The target is a bacterial HicA family toxin from a type II toxin-antitoxin system.

Target sequence: MKLPRDLSGTEVARRLARHYGYRVTRTRGSHMTVTLTARGEDHQVTVPRHRDVRIGTLNAIIADVAAFLGLPKQAVCDTLFG

Starting antibody Fv, numbered sequentially along each chain: VH: EVQLVESGGGLVQPGGSLRLSCAASGFTFSNYIMSWVRQAPGKGLEWVSVIWFAGDTNYADSVKGRFTISRHNSKNTLYLQMNSLRAEDTAVYYCARGFGYFDVWGQGTTVTVSS VL: DIVMTQSPSFLSASVGDRVTITCRASQGIFINLAWYQQKPGKAPKLLIYAADELESGVPSRFSGSGSGTEFTLTISSLQPEDFATYYCQQAKDQSSLTFGQGTKLEIK

Modelled complex:
């Protein structure tokens, strides 16, 4: 799985919003919370606001989103960045 | 090219039923959230329903309990079953890709509910 | 429901003009806002998402700005194909996605 470098947390949050409907529900300090409501539950993902999100953090966000959506990580990666 | 094509609209009496279809092409349908959005004559846009890849759904309050969204991923087709139709359901119905933001739209199919 | 109010409802302008349309939300929506263009008899087309992100294939003369409760769509130099109705839409309350009432942009 190849992940883009140099993405800001704001850009990650915007792609999650654009492709999966995650909405920004909170901003606090260096982090924002994006939330998706599905299957009667809220799934919250904390996204750093930094200019360059570390690849390990981005991979963890993708894994968390994929687990909630019931998709392979590669399918999420392809949709967000492909 | 990415396309959505709706069908199944028509004239129906109040209390009647109608099933809309949306044929998708040019993208991996099973990987995308799909929605229905409607527009009453001379009015603005109203979100109607959403279906996620695994079949989870949600509905606007105005249609909840009367409309059922579904999808057949191997046929690249989205459906809207509309029951107990009312005059206020008269609209052009659009198939749309996404939720929150709708990046691909079909041409629409017209539903008219009239006595 | 979050009420989205557009201003103005009607706008008359000439080719080459700079045009600004305003959208106000009844409560804070952060950056969870989209802009759509709709021509008569056609489906809407996504222009801007997340308040200021230009959708792929949309001309760079279109731009969005704002956060919280006030948002603007700007067309820097109006072209003949830009005469249409424009809608804003909030994406924050996902139990009730709502659109503005529209702004019809007409040729002067």
């Amino acid at each position: 799985m190849k992940l883009p470098r140099d993405l800001s947390g704001t850009e990650v949050a915007r792609r999650l919003a654009r492709h999966y409907g995650y909405r920004v529900t909170r901003t606090r300090g260096s982090h924002m919370t994006v939330t998706l409501t599905a299957r009667g539950e809220d799934h919250q993902v904390t996204v750093p606001r930094h200019r360059d999100v570390r690849i390990g953090t981005l991979n963890a966000i993708i894994a968390d989103v994929a687990a909630f959506l019931g998709l392979p990580k590669q399918a999420v990666c392809d949709t967000l960045f492909g | 090219e990415v396309q959505l094509v709706e069908s199944g609209g028509g004239l129906v009496q109040p209390g009647g039923s109608l099933r809309l279809s949306c044929a998708a092409s040019g993208f991996t349908f099973s990987n995308y959230i799909m929605s229905w959005v409607r527009q009453a004559p001379g009015k603005g846009l109203e979100w109607v329903s959403v279906i996620w890849f695994a079949g989870d759904t949600n509905y606007a309050d105005s249609v909840k309990g009367r409309f059922t969204i579904s999808r057949h991923n191997s046929k690249n087709t989205l459906y809207l079953q509309m029951n107990s139709l009312r005059a206020e359901d008269t609209a052009v119905y659009y198939c749309a890709r996404g939720f929150g933001y709708f990046d691909v739209w079909g041409q629409g199919t017209t539903v008219t509910v009239s006595s | 429901d979050i009420v989205m109010t557009q201003s103005p409802s009607f706008l008359s302008a000439s080719v080459g003009d700079r045009v600004t349309i305003t959208c106000r939300a009844s409560q804070g929506i952060f950056i969870n806002l989209a802009w759509y263009q709709q021509k008569p008899g056609k489906a809407p087309k996504l222009l801007i998402y997340a308040a200021d992100e230009l959708e792929s294939g949309v001309p760079s003369r279109f731009s969005g700005s704002g956060s919280g409760t006030e948002f603007t769509l700007t067309i820097s130099s109006l072209q003949p194909e830009d005469f249409a109705t424009y809608y804003c839409q909030q994406a924050k309350d996902q139990s009730s996605l709502t659109f503005g009432q529209g702004t019809k942009l007409e040729i002067k």

All structures and binding changes described here are computational predictions, not measurements.

The first variant combines heavy Y101W with light F30L, and its predicted affinity is lower. In the starting design, heavy Tyr101 rests against target Ala17 and light Phe30 against target Thr25. The variant cannot be placed reliably on the target, so there are no new contacts to compare, and neither mutation can be singled out. The starting design remains the incumbent.

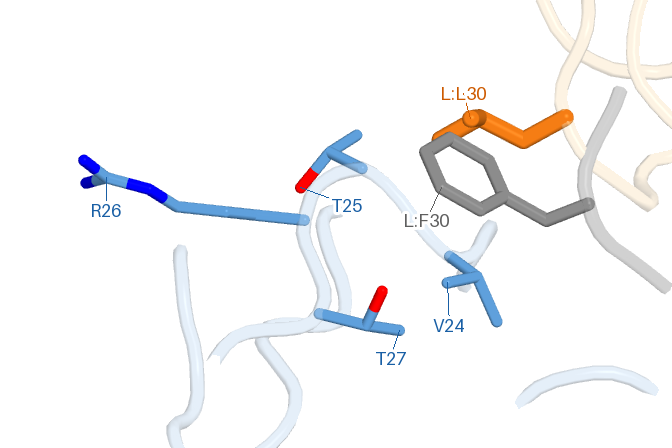
Light F30L is shown near target Val24 to Thr27, with the old side chain gray, the new one orange and target residues blue. Dashes in these pictures mark polar contacts in a single prediction; the text follows the consensus of the predictions, so the two can differ.

Heavy F53Y is predicted to be strongly deleterious. Phe53, in CDR-H2, lies against a hydrophobic patch formed by target Tyr20, Leu69 and Leu71. The added hydroxyl may be costly to bury there, although the variant's pose is too uncertain to confirm this. Phenylalanine stays.

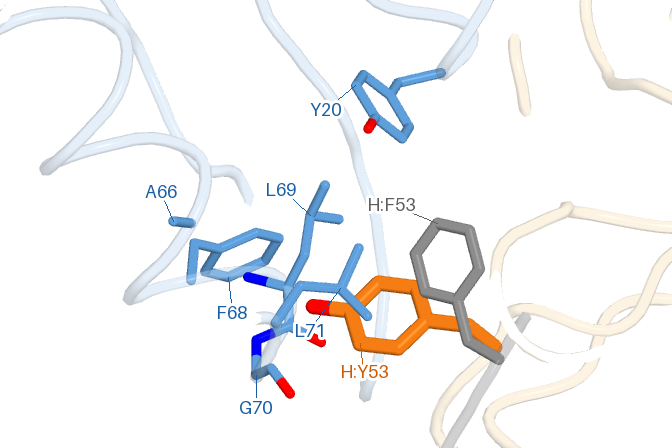
Heavy F53Y, laid onto the earlier design's pose, appears beside target Tyr20, Leu69 and Leu71.

With light K92F, predicted affinity is higher. This CDR-L3 position hydrogen-bonds to target Arg23 through its backbone, so the bond survives the change of side chain. The new ring also meets target Thr25, and light Asn32 gains packing against target Val24. The benefit probably comes from covering more of the target's strand while preserving the polar contact. This variant becomes the incumbent.

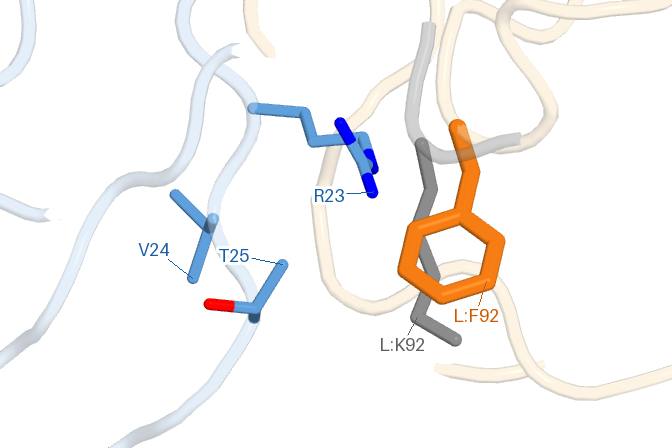
Light K92F is shown with target Arg23, Val24 and Thr25.

Light E55W is inferior by the score and is discarded. Glu55, in CDR-L2, forms a salt bridge with target Arg18, whereas tryptophan only lies against that arginine. Neither this packing nor a new contact between heavy Tyr32 and target His19 appears to repay the loss of the charge pair.

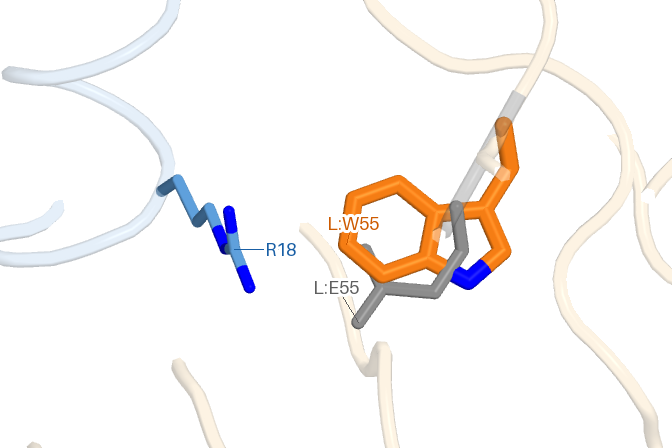
Light E55W appears beside target Arg18.

Heavy F53P gives a much higher predicted affinity. Of the phenylalanine's partners, target Tyr20, Leu69 and Leu71, proline keeps only Leu71, while heavy Asn31 gains a contact with target Ala75. These contacts alone hardly explain so large a gain. Proline is compact and restricts its own backbone, so it may favor a loop shape that seats the heavy chain better. The new incumbent carries heavy F53P and light K92F.

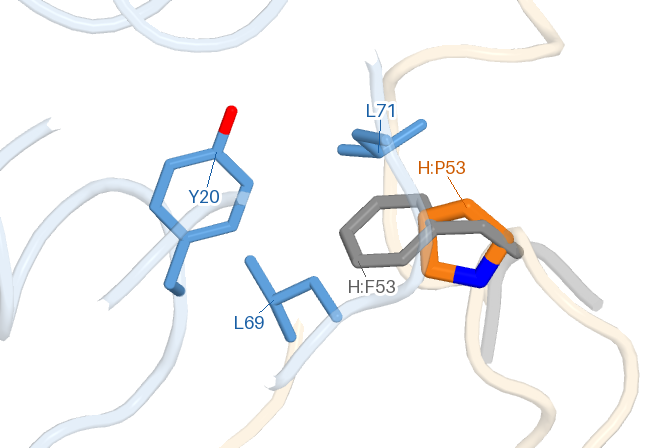
Heavy F53P is shown with target Tyr20, Leu69 and Leu71.

Light I31E is predicted to be neutral. Like isoleucine, glutamate at this CDR-L1 position touches target Val24, and both it and light Asp52 now form salt bridges with target Arg14. Meanwhile, heavy Asn31 leaves target Ala75, and light Phe92 loses the packing against target Arg23 that it has in the incumbent. The changes may cancel, or the new bridges may barely repay the cost of shedding water. Isoleucine is retained.

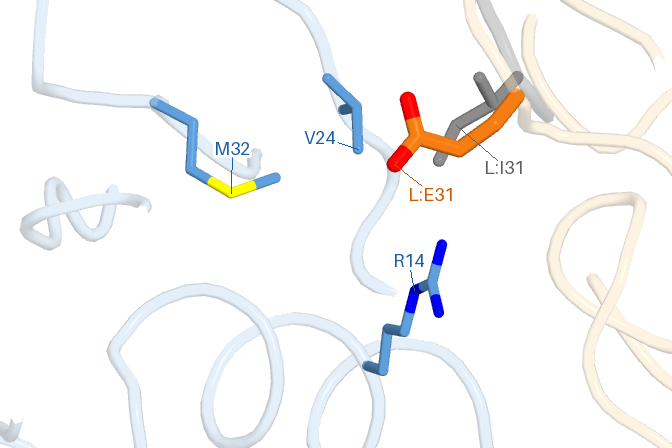
Light I31E appears with target Arg14, Val24 and Met32.

Light E53G leaves predicted affinity about the same. Glu53, in CDR-L2, both lies against target Arg14 and pairs with its charge, while glycine scarcely reaches it. However, light Asp52 takes up a salt bridge with that arginine, suggesting that a neighboring acid can substitute. Heavy Trp52 also gains contact with target Leu36, while packing is lost between heavy Asn31 and target Ala75 and between light Phe92 and target Arg23. The incumbent stands.

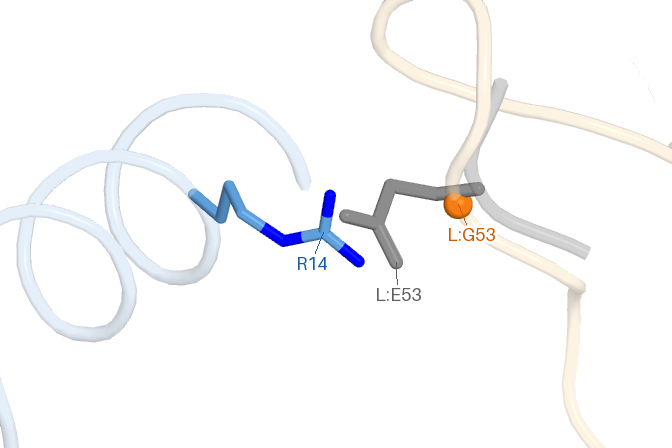
Light E53G is shown beside target Arg14.

Light N32V is far inferior by the score. Asn32, in CDR-L1, sits against target Arg23 and Val24 and hydrogen-bonds to the backbone of the latter. Valine has no polar side-chain group and keeps only the Arg23 contact. Its neighbors also lose ground, with light Phe30 parting from target Arg26 and light Ile31 from target Val24. The asparagine, which is kept, thus seems to fasten the loop to the target's strand.

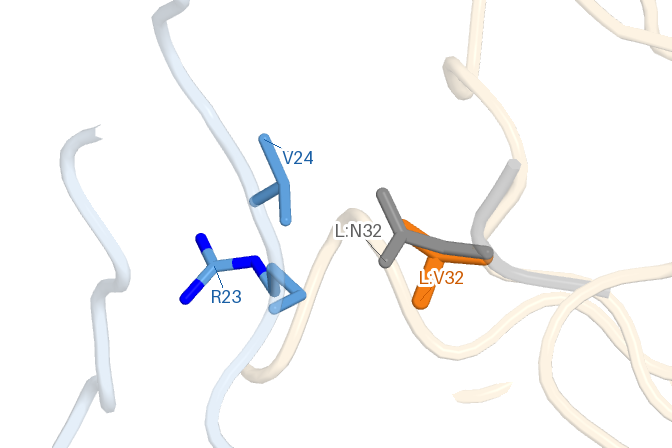
Light N32V appears with target Arg23 and Val24.

The framework mutation light Y49F is comparable to the incumbent by the score. Either ring lies against target Arg18, which suggests that the hydroxyl contributes little. Light Phe92 loses its packing against target Arg23 at no evident cost. The mutation is not carried forward.

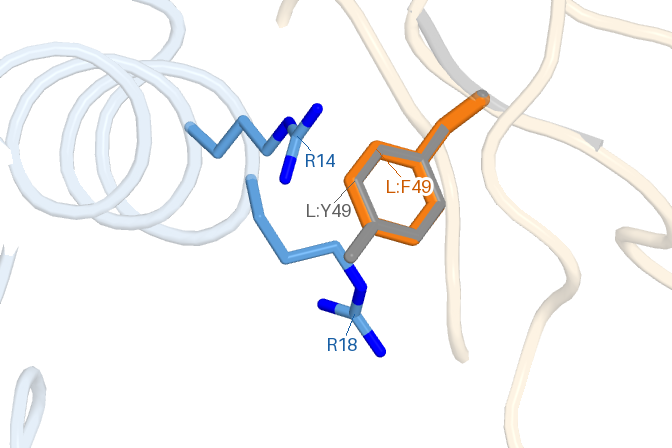
Light Y49F is shown near target Arg14 and Arg18.

Together, heavy Y32D and Y101K give a much lower predicted affinity. At position 32, in CDR-H1, packing against target Thr79 gives way to a salt bridge with target Arg18 and a hydrogen bond to target His19. In CDR-H3, Tyr101 had covered target Ala17, but lysine finds no stable partner.

The surrounding contacts rearrange as well. Heavy Ile33 reaches target His19, and heavy Trp52 reaches target Leu36 and the backbone of target Tyr20. Heavy Asn31, heavy Asp103 and light Asn32 lose packing against target Ala75, Arg18 and Val24, respectively. New polar bonds apparently cannot offset the lost packing, and lysine may be poorly suited to an arginine-rich surface. The separate effects are unknown, and both tyrosines stay.

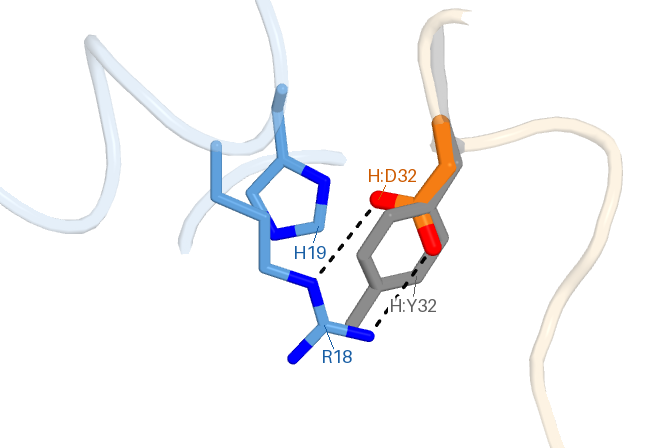
Heavy Y32D appears with target Arg18 and His19, with the old binder laid onto the new pose.

The pairing of heavy P53V and D56N is predicted to be strongly deleterious. Valine touches target Leu71 as proline does, but heavy Asn31 no longer meets target Ala75. Asn56 remains against target Arg39, yet its neutral amide cannot keep the aspartate's salt bridge. The penalty could reflect the missing charge, the loss of proline's backbone restraint or both. Neither mutation is adopted.

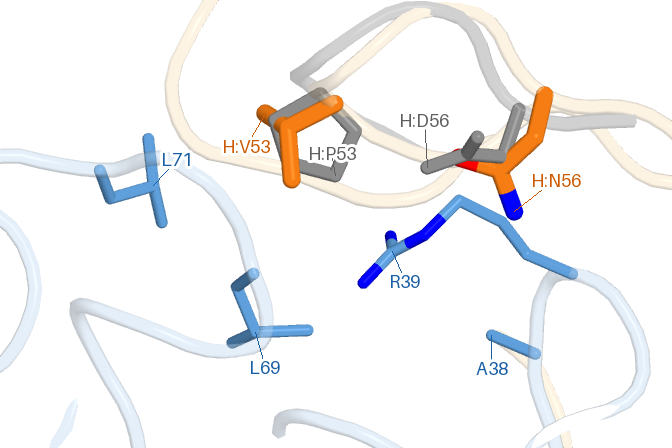
Heavy P53V and D56N are shown with target Ala38, Arg39, Leu69 and Leu71.

Combining heavy F99L with light I31E leaves predicted affinity essentially unchanged. Heavy residue 99, in CDR-H3, only grazes the target around Ala17 and Gly21 with either side chain. Light Glu31 preserves the contact with target Val24, this time without a salt bridge. Heavy Arg97 comes near the like charge of target Arg18, and heavy Asn31 and light Phe92 lose packing against target Ala75 and Arg23, respectively. Both mutated positions seem tolerant of these substitutions, but the incumbent is kept.

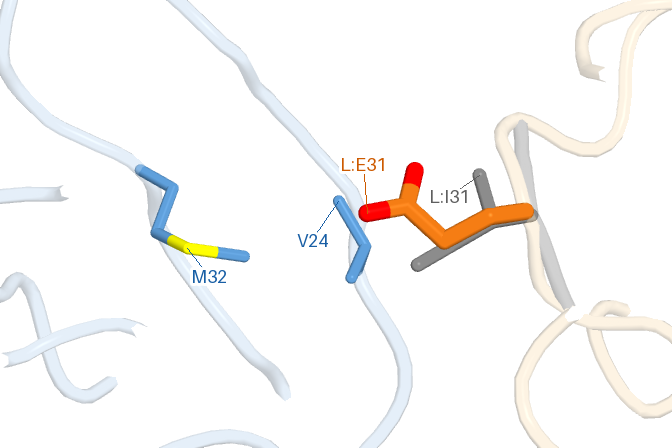
Light I31E appears near target Val24 and Met32.

On its own, light F30L is predicted to be neutral. In the incumbent, Phe30 of CDR-L1 spans target Val24, Thr25 and Arg26. Leucine gives up Arg26, and light Phe92 loses its packing against target Arg23. An aromatic ring therefore seems dispensable at position 30. This points toward heavy Y101W as the liability in the first variant, although the background has since changed. Leucine is not adopted.

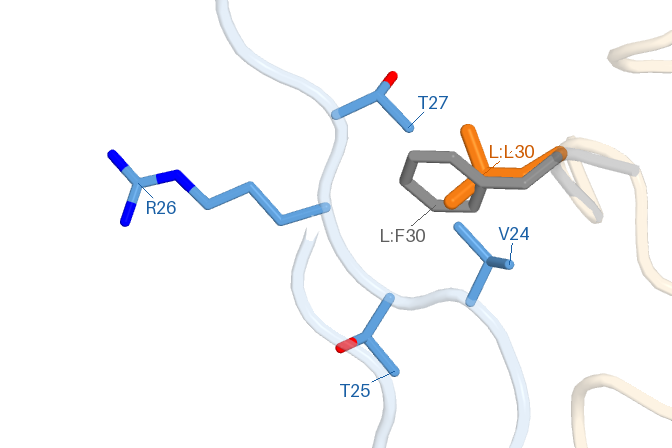
Light F30L is shown along target Val24 to Thr27.

Heavy I33L is about level with the incumbent by the score. Ile33, in CDR-H1, rests against target Tyr20, whereas its isomer leucine only brushes target Tyr20 and Leu69. Heavy Arg97 again approaches target Arg18, and the packing of light Phe92 against target Arg23 lapses. The exact fit at position 33 appears to matter little, and isoleucine stays.

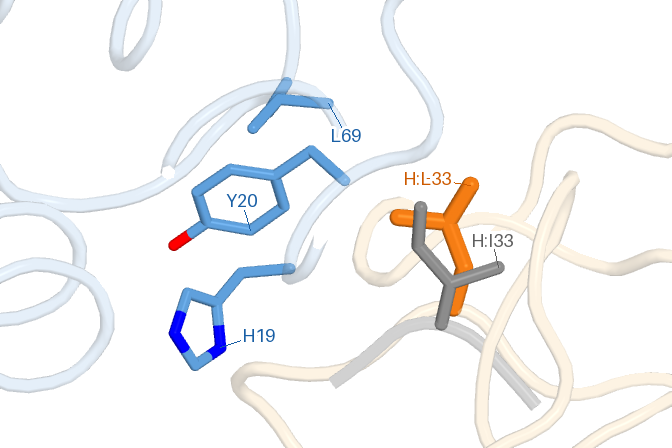
Heavy I33L appears with target His19, Tyr20 and Leu69.

Heavy W52H with light F30M is predicted to be beneficial. In CDR-H2, the bulky tryptophan contacts target Ala38, while the smaller histidine contacts target Leu36. Methionine preserves the phenylalanine's reach across target Val24, Thr25 and Arg26, though light Phe92 loses its packing against target Arg23. Histidine may fit its site more easily, or flexible methionine may follow the strand more closely, but neither is tested alone. This variant becomes the incumbent.

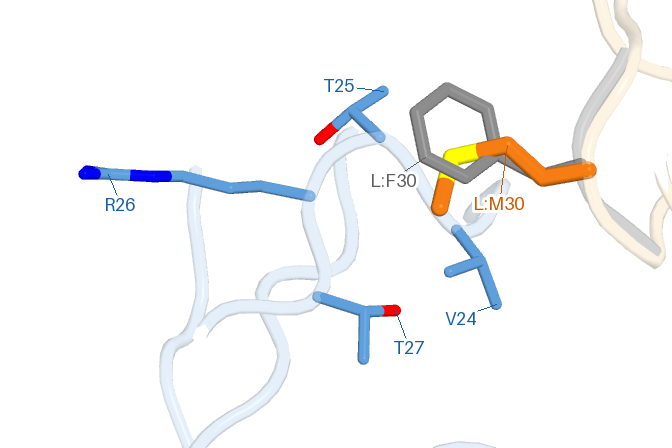
Light F30M is shown along target Val24 to Thr27.

The best design overall carries heavy W52H and F53P with light F30M and K92F. It is far superior to the start by the score, and its interface is predicted with confidence.

Final sequence: VH: EVQLVESGGGLVQPGGSLRLSCAASGFTFSNYIMSWVRQAPGKGLEWVSVIHPAGDTNYADSVKGRFTISRHNSKNTLYLQMNSLRAEDTAVYYCARGFGYFDVWGQGTTVTVSS VL: DIVMTQSPSFLSASVGDRVTITCRASQGIMINLAWYQQKPGKAPKLLIYAADELESGVPSRFSGSGSGTEFTLTISSLQPEDFATYYCQQAFDQSSLTFGQGTKLEIK

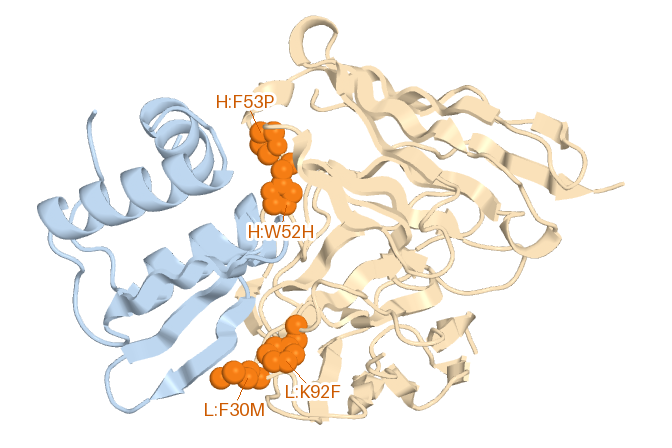
The final complex shows the target in pale blue and the binder in pale orange, with side chains that differ from the start as orange spheres.

Along the target strand from Arg23 to Arg26, the predictions favor hydrogen bonds flanked by nonpolar packing. Light Asn32 is the clearest anchor, bonding to the backbone of target Val24. Light Phe92 adds a ring against target Thr25, and light position 30 accepts several sizable hydrophobic side chains. Light Gln94 supplies further hydrogen bonds, though its importance is untested.

Opposite the target's arginines, the predictions favor keeping acids, particularly light Glu55 at target Arg18. The case for heavy Asp56 at target Arg39 rests on a double mutation, and that for heavy Asp103 at target Arg18 on contacts alone. Extra acid near target Arg14 brings no predicted gain.

In the heavy loops, the favored arrangement has proline at position 53 against target Leu71, histidine at 52 when paired with light Met30, and the original tyrosines at 32 and 101. The predictions argue against tyrosine at heavy 53, against replacing both of those original tyrosines with charged residues, and against trading the hydrogen bond of light Asn32 or the salt bridge of light Glu55 for packing alone.